# Shaping a minibinder against ribosomal protein uL10

The target was the bacterial large ribosomal subunit protein uL10.

Target sequence: MEHVSREPRPEKVAAVELLTEKFNKANSIYLTDFSGLSVEDITELRRQFRAKDVEYLVVKNTLAQRGAQNAGHEGMMPYLVGPIAVALGYDDPAEPARVIAEFRKSHDKPEVKACIIEGDVLPGSEADSIAKWPSRDQLLASLVGSLNSPLSGLVMSLSGLPRKLVYALNAIREKKETQA

Starting minibinder sequence: DDEAEAEFKAVEKDPDFRKELIELLREARENGMSDDELERKIMILMFKSWLKYRRARQEAEERRRGEGGENQ

Backbone model:
Amino acid sequence: MEHVSREPRPEKVAAVELLTEKFNKANSIYLTDFSGLSVEDITELRRQFRAKDVEYLVVKNTLAQRGAQNAGHEGMMPYLVGPIAVALGYDDPAEPARVIAEFRKSHDKPEVKACIIEGDVLPGSEADSIAKWPSRDQLLASLVGSLNSPLSGLVMSLSGLPRKLVYALNAIREKKETQA
Amino acid sequence: DDEAEAEFKAVEKDPDFRKELIELLREARENGMSDDELERKIMILMFKSWLKYRRARQEAEERRRGEGGENQ
């Protein structure tokens, strides 16, 4: 069993401050129930999360509640009951859900109790749908493909667009001109 | 997988999404937003629009069940 040390005073204060900072920085937070997973299973799950730059933390609920309050995530408070581990995404908000979905192909846990994405609290049942969300590169490529209308001219007038988006829009413009 | 991709393609064509995207792109230019920050904001915008699309589909399916089924 994963054991989180409950250090009295000043380490407890430091833990709350660290959780507060992580909750503020994360663009996605997944509250999971890992009951029933063996130590071996939890170790493997942590490895899979780490491979995707997702943090997975077993937390003391009282410390996490204080961190969530400090970070202004009051909506997650009702879900901080029982054995909770928190998956924190800092880039692609769907990545933690994808790791969980892949892991659940061979395990009955973890169960997602809630998803907090950019301040919006979603029921844990949405995690499977979020896991199907395309990657950043796929989303941008699809978006560029759908911008083959007159609207694409307005987008091209904006400086500072990501290079990937500019390159893809130029390719669409060239294709449109050959059709005309 | 295919269902999710089709849902995101529908979102990409939604007029409300397109309007918000244009406004986001203008904000990014005016504020000197980094490429990474802009891409993240676009992903979040698409995510929120996708949630609205899914809710609309669920409501339509509930309406069909509440009316007693499908007919030709």

All structures here were predicted, and all binding outcomes were computed from them rather than measured.

## The third helix and its neighbours

The first variant changed binder Glu12 to Asp, Arg29 to Met and Ile42 to Thr, and was expected to reduce affinity. It shortened an acid in helix 1, removed a positive charge from helix 2 and made a helix 3 position more polar. Neither it nor its parent, the starting design, could be placed reliably on the target, so contacts offered no explanation.

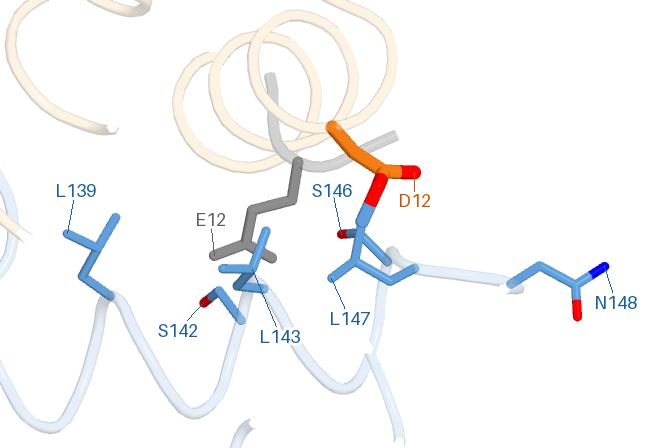
Binder Glu12 to Asp, with the old side chain in gray, the new one in orange and target residues, including Ser142, Leu143 and Ser146, in blue. Each close-up shows one of several predicted models, with close polar atoms joined by dashes; the text follows the consensus of the predictions, so the two can differ.

Leu38 to Val, Ile44 to Met and Leu51 to Ile, all in helix 3, were together expected to enhance affinity, and this variant became the parent. The binder now took up a defined position, with Met44 against target Pro93 and Glu118, and Ile51 against target Asp120 and Leu122. Val38 made no consistent contact. All three substitutions kept a hydrophobic side chain, which suggested a gain from shape, though none could be credited individually.

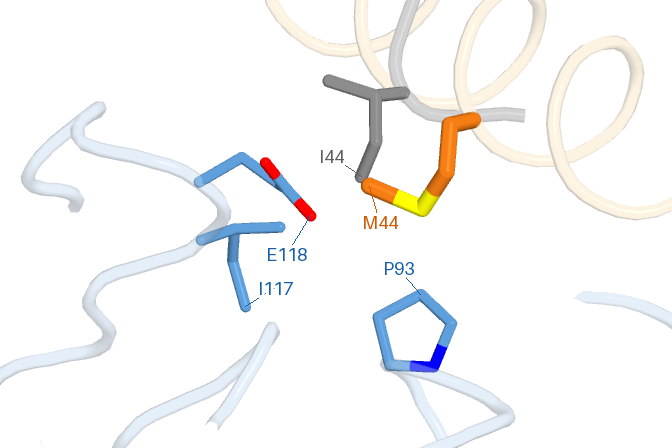
Binder Ile44 to Met, shown with target Pro93, Ile117 and Glu118.

Affinity was expected to fall with Leu25 to Asn, Val38 to Trp and Met44 to Leu. The binder no longer docked convincingly. Of the three parent residues, only Met44 had consistently touched the target. Branched leucine may have fitted less well against target Pro93 and Glu118, but the bulky tryptophan or polar asparagine could equally have disturbed the binder's own packing.

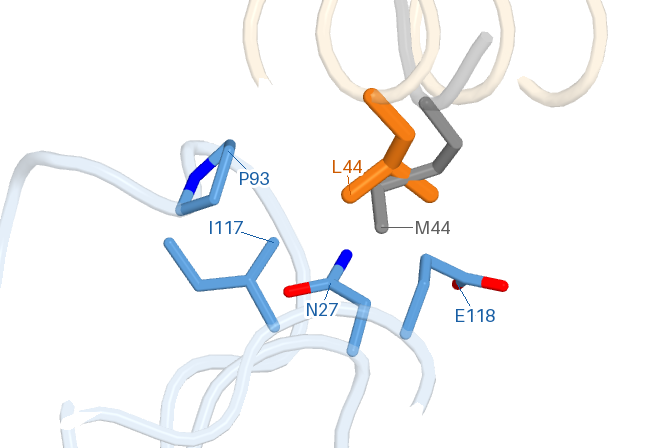
Binder Met44 to Leu beside target Asn27, Pro93, Ile117 and Glu118.

The single substitution Met43 to Leu was expected to reduce affinity. Methionine had reached from helix 3 to target Pro93 and Arg136. Leucine kept Arg136 but exchanged Pro93 for target Leu139 and Leu140, while binder Asp35 lost contact with target Pro162. Leucine was chemically suited to its new neighbours, but in this parent the exchange apparently gave up more than it brought.

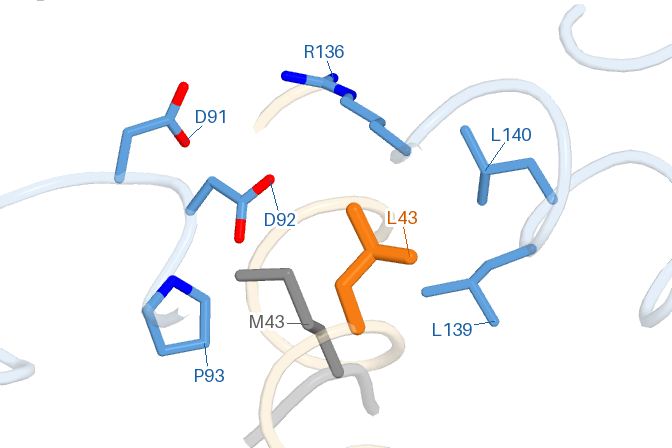
Binder Met43 to Leu among target Pro93, Arg136, Leu139 and Leu140.

Combining Ala4 to Tyr, Glu39 to Tyr and Trp50 to Leu was expected to reduce affinity sharply. No dependable binding arrangement remained. In the parent, Glu39 had formed a salt bridge with target Arg136, Trp50 had covered target Ser129, Ile130 and Trp133, and Ala4 had only grazed target Lys132. Removing both a charge pair and a broad aromatic surface from helix 3 was a plausible cause, although the effects could not be separated.

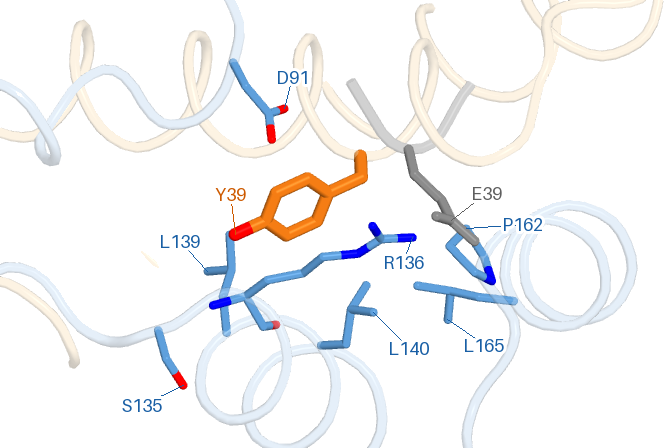
Binder Glu39 to Tyr, with target residues including Arg136, Leu139 and Leu140.

A variant carrying Glu12 to Asn, Ile42 to Leu and Met46 to Val was also expected to lose much affinity. Its position on the target was uncertain. Binder Glu12 had hydrogen-bonded to target Ser142 and the backbone of Leu143, while binder Ile42 and Met46 had rested on target Leu140 and Leu139, respectively. Valine, being short and less favorable in helices, may have replaced methionine poorly, but it was not tested alone.

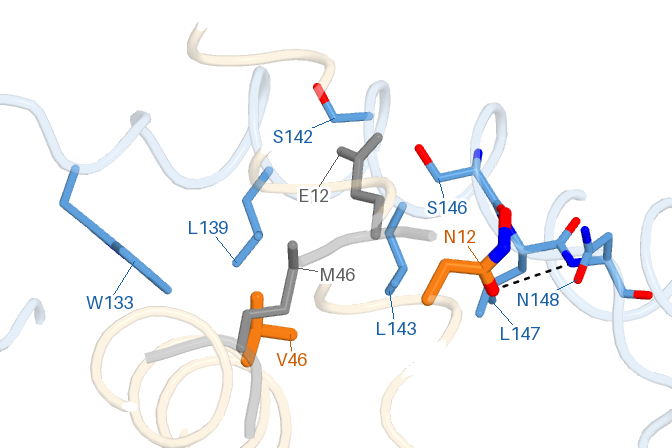
Binder Glu12 to Asn and Met46 to Val, with target Trp133, Leu139, Ser142 and Leu143.

Arg18 to Gln, Met46 to Phe and Arg54 to Gln were jointly expected to reduce affinity. Again the complex was poorly defined. Binder Arg54 had made a salt bridge with target Glu126 and a hydrogen bond to target Ser129, whereas binder Arg18 had made only glancing contact. Neutral glutamine could not preserve the salt bridge, and a rigid ring at position 46 may have adapted to target Leu139 less readily than methionine.

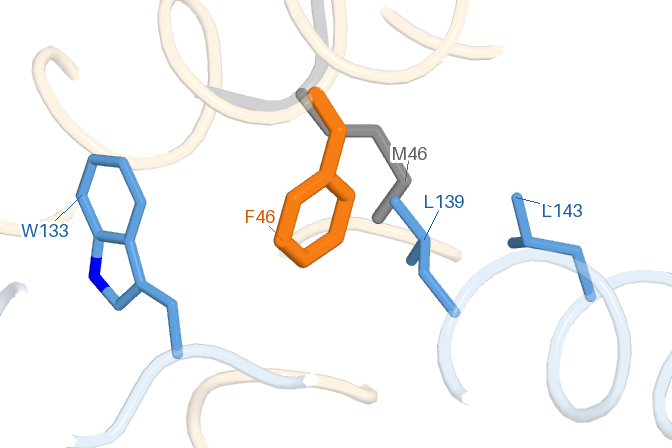
Binder Met46 to Phe near target Trp133, Leu139 and Leu143.

## The target surface from Trp133 to Leu143

Ala4 to Thr, near the start of helix 1, was expected to enhance affinity greatly. Where alanine had just brushed target Lys132, threonine lay against target Trp133, a ring that binder Trp50 also contacted. The larger side chain probably let helix 1 share this hydrophobic surface with helix 3. The gain belonged to this substitution alone, and the variant became the parent.

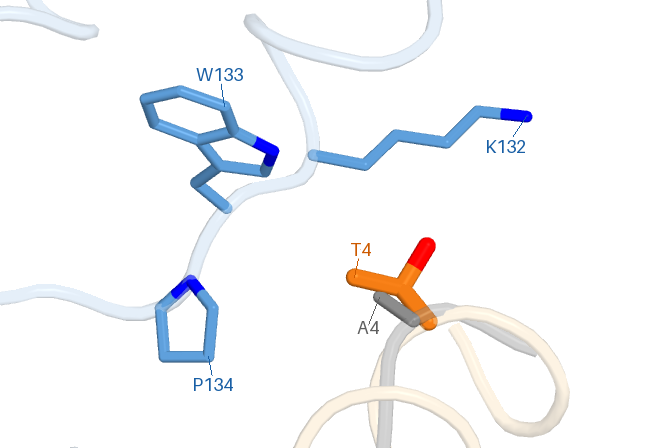
Binder Ala4 to Thr beside target Lys132, Trp133 and Pro134.

Thr4 to Ala, together with Arg26 to Gln and Arg29 to Asp in helix 2, was expected to reduce affinity greatly. Position 4 lost target Trp133, and binder Asp1 lost its salt bridge with target Lys132. Position 29 left target Pro162 and formed hydrogen bonds to target Ser159 and Gly160, while binder Gln26 skimmed target Leu158. Undoing the previous gain may have been enough to explain the result, and the new hydrogen bonds did not rescue it.

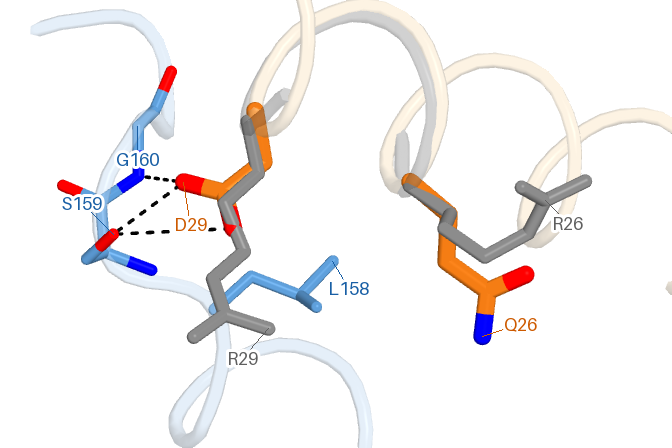
Binder Arg29 to Asp and Arg26 to Gln near target Leu158, Ser159 and Gly160, with the old binder superimposed on the new pose.

Met43 to Leu, now made in the Thr4 parent, brought a large expected drop in affinity. Leucine again met target Arg136, Leu139 and Leu140, giving up target Asp92 and Pro93. Binder Phe47 and Arg55 gained contacts, and binder Arg40 moved away from the like charge of target Arg136. However, binder Leu21 lost target Leu143, and binder Asp36 lost its salt bridge with that same arginine. These mixed changes did not clearly explain so large a drop.

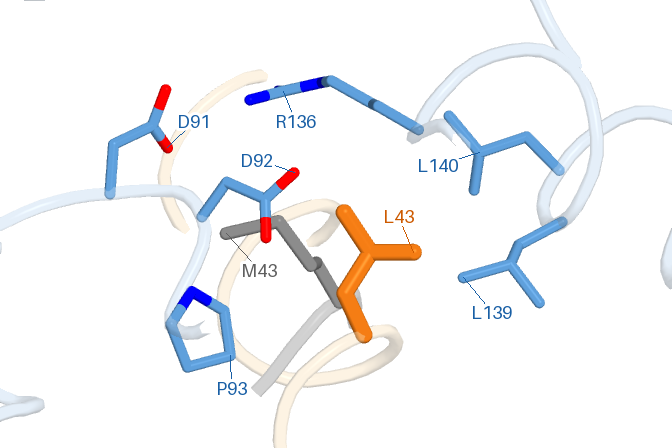
Binder Met43 to Leu, with target Asp92, Pro93, Arg136, Leu139 and Leu140.

Changing Phe17 to Tyr in helix 2 was expected to reduce affinity severely. Phenylalanine had sat against target Leu143, which tyrosine scarcely reached. Despite new contacts elsewhere, binder Asp1, Thr4 and Glu12 lost interactions with target Lys132, Trp133 and Ser142, respectively. The added hydroxyl may have been hard to accommodate in a nonpolar spot, displacing helix 1 as a result.

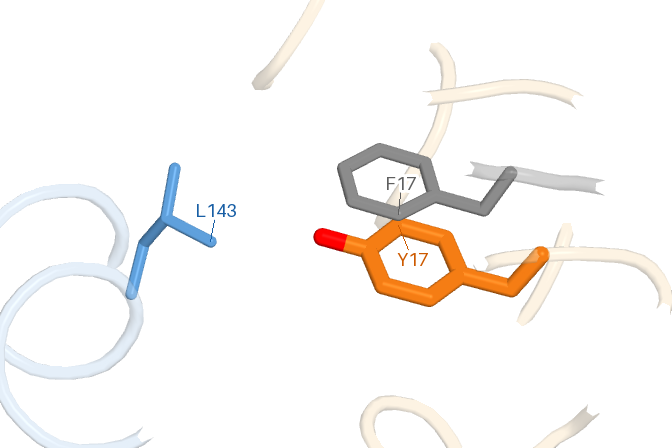
Binder Phe17 to Tyr next to target Leu143.

With Leu21 to Gln, Leu25 to Pro and Gln58 to Ser, affinity was expected to be far lower. The binder adopted a different pose. Its two leucines had contacted target Leu143 and Leu165, whereas Gln21 now hydrogen-bonded to the backbone of target Ser157 and Pro25 hardly reached target Gly160. Position 58 lost its hydrogen bond to target Glu126. Proline cannot donate a backbone hydrogen bond, so distortion of helix 2 may have compounded these losses.

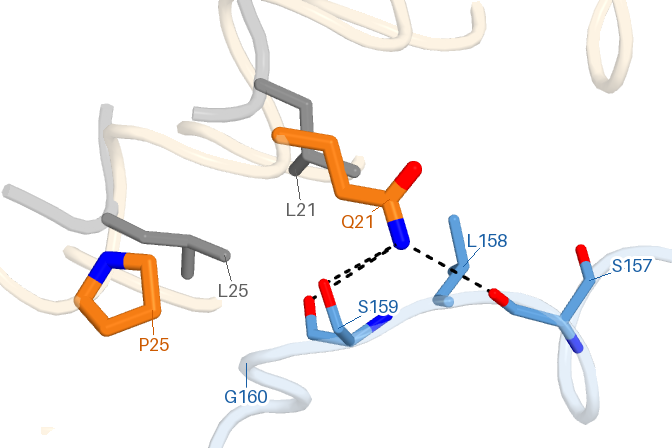
Binder Leu21 to Gln and Leu25 to Pro near target Ser157 through Gly160, with the old binder overlaid on the new pose.

Phe17 to Tyr, Ile42 to Ala and Arg54 to Ser were expected to weaken affinity greatly. The binder could not be positioned with confidence. The tyrosine had already been costly alone. In addition, alanine removed most of the side chain that had met target Leu140, and serine removed the charge that had paired with target Glu126, though what either added to the loss was unknown.

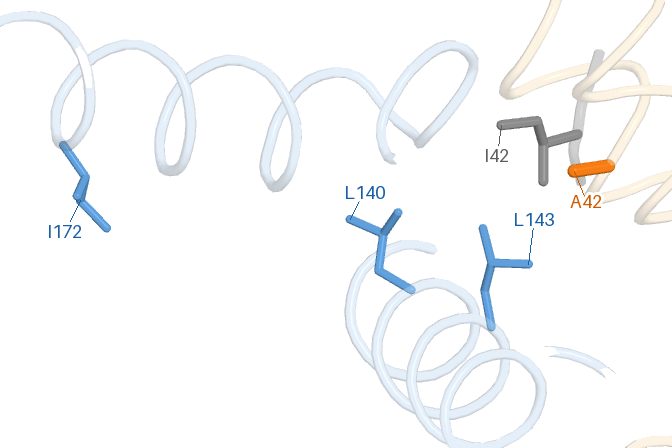
Binder Ile42 to Ala, shown with target Leu140, Leu143 and Ile172.

Phe8 to Leu, Glu12 to Leu and Met43 to Leu were together expected to enhance affinity, giving a new parent. In helix 1, Leu8 kept target Trp133 and Leu139 but released Pro134. Binder Leu12 gave up glutamate's hydrogen bonds while staying against target Ser142, Leu143 and Ser146. The pose shifted, bringing binder Thr4 onto target Pro134 and binder Met46 onto target Trp133, and moving binder Leu21 from target Leu143 to Met156.

Binder Leu43 touched the same target residues as in the two variants where it had been unfavorable alone. The helix 1 substitutions therefore seemed either to outweigh its cost or to create a setting that suited it, perhaps a more continuous hydrophobic face around target Leu139 and Leu143.

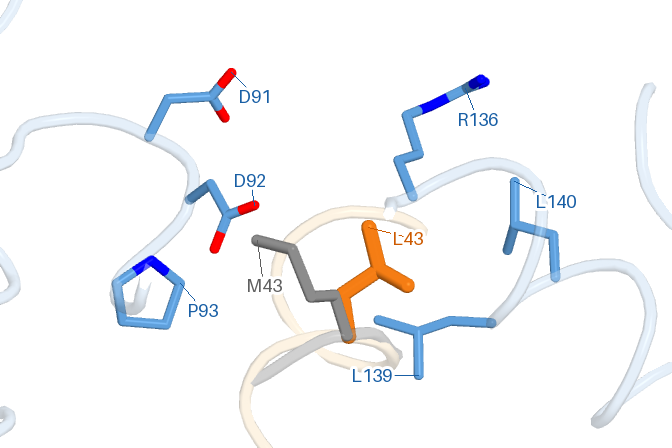
Binder Met43 to Leu, drawn with target Pro93, Arg136, Leu139 and Leu140.

## The target loop around Met156 and the rim at Glu126

Ile22 to Tyr in helix 2 was expected to leave affinity essentially unchanged, and the parent was retained. Both side chains lay against target Met156, and binder Asp35 gained a salt bridge with target Arg163. This loop contact appeared to accept either an aliphatic or an aromatic partner, and the extra charge pair brought no evident benefit.

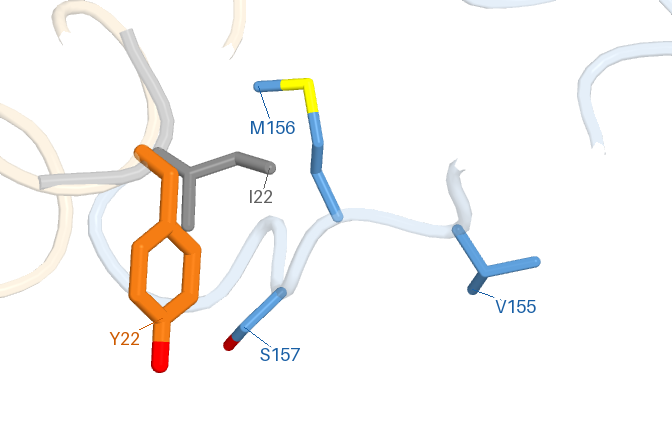
Binder Ile22 to Tyr beside target Val155, Met156 and Ser157.

For Ala10 to Glu, Gln58 to Lys and Asn71 to Asp, expected affinity stayed about level, and none was carried forward. Binder positions 10 and 71 had no lasting target contact before or after. At position 58, a hydrogen bond to target Glu126 became a salt bridge. Water competes strongly for charged groups, which may explain why the charge pair offered no apparent advantage.

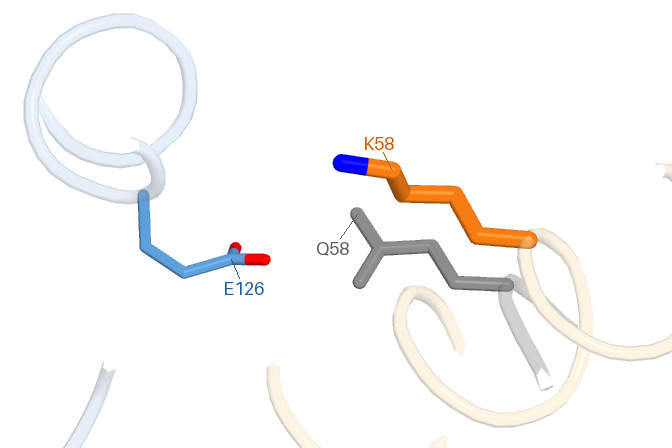
Binder Gln58 to Lys, shown with target Glu126.

Leu25 to Asn, Leu43 to Gln and Trp50 to Leu were expected to reduce affinity steeply. Binder Asn25 exchanged packing against target Leu161 for hydrogen bonds to the loop's backbone. Binder Gln43 left target Leu139 and Leu140 and hydrogen-bonded to target Asp92 and Arg136. Binder Leu50 kept target Trp133 but no longer reached Ser129 or Ile130.

Elsewhere, binder Thr4 and Met46 came away from target Trp133, and binder Glu39 lost its salt bridge. The new polar contacts apparently could not repay the lost packing, although no one substitution could be blamed.

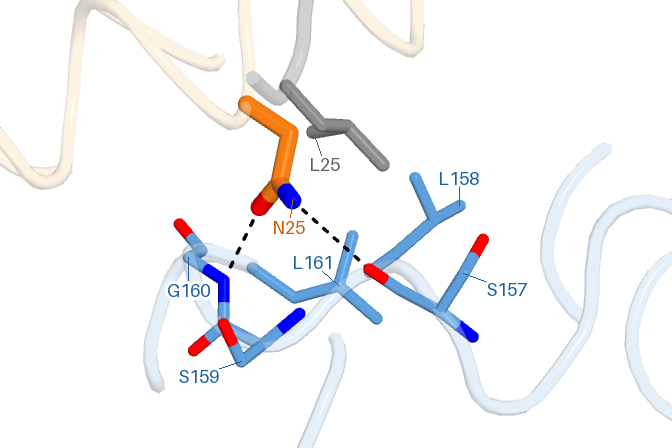
Binder Leu25 to Asn alongside target Ser157 through Leu161.

Asp35 to Pro in helix 3 made little difference to expected affinity and was not kept. Aspartate had touched target Pro162 and hydrogen-bonded to the backbone of target Arg163. Proline held neither contact, and binder Leu21 also lost target Met156. Those interactions may have contributed little, and proline is generally easier to accommodate near the start of a helix than in its middle.

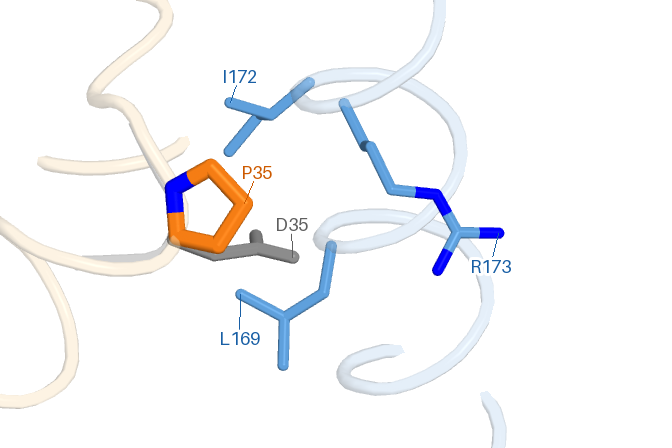
Binder Asp35 to Pro with target Leu169, Ile172 and Arg173, the old binder being superimposed on the new pose.

## The interface as a whole

The best design carried Ala4 to Thr, Phe8 to Leu, Glu12 to Leu, Leu38 to Val, Met43 to Leu, Ile44 to Met and Leu51 to Ile. It had a confidently predicted interface and was expected to have far higher affinity than the starting design.

Final minibinder sequence: DDETEAELKAVLKDPDFRKELIELLREARENGMSDDEVERKILMLMFKSWIKYRRARQEAEERRRGEGGENQ

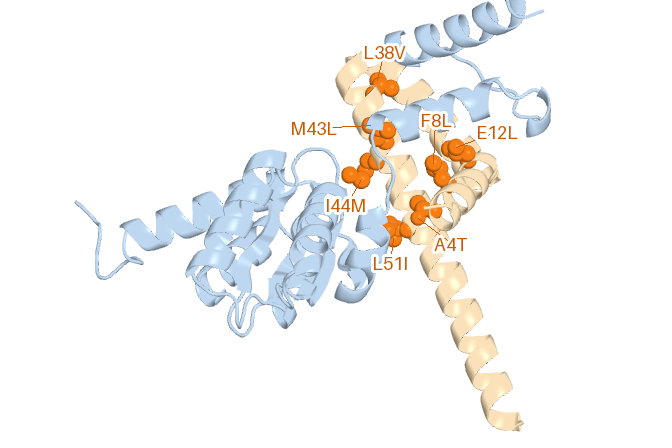
The whole final complex, with the target in pale blue, the binder in pale orange and the side chains that differ from the start as orange spheres.

The predictions favored a broad, mostly hydrophobic face over target Trp133, Leu139, Leu140 and Leu143, supplied by binder Thr4, Leu8, Leu12, Phe17, Leu43 and Met46. Single substitutions gave the clearest preferences: threonine over alanine at position 4, and phenylalanine over tyrosine at 17. At position 43, methionine was preferred while Phe8 and Glu12 were present, and leucine was kept only alongside leucines at both.

Along helix 3, the favored design placed hydrophobic Met44, Phe47, Trp50 and Ile51 across target Pro93, Ile117, Leu122 and Ile130. Complementary charges bordered this face, with binder Asp1, Glu39, Lys48 and Arg54 pairing with target Lys132, Arg136, Glu118 and Glu126, respectively. Support for these positions came only from modelled contacts and, for some, combined substitutions. Binder positions 22, 35 and 58 tolerated the alternatives tried.

The predictions disfavored variants that shrank binder Trp50, replaced Met46, neutralized Glu39 or Arg54, or put polar residues or proline in place of the leucines at 21, 25 and 43. Overall, they favored preserving well-fitted nonpolar packing over trading it for new hydrogen bonds.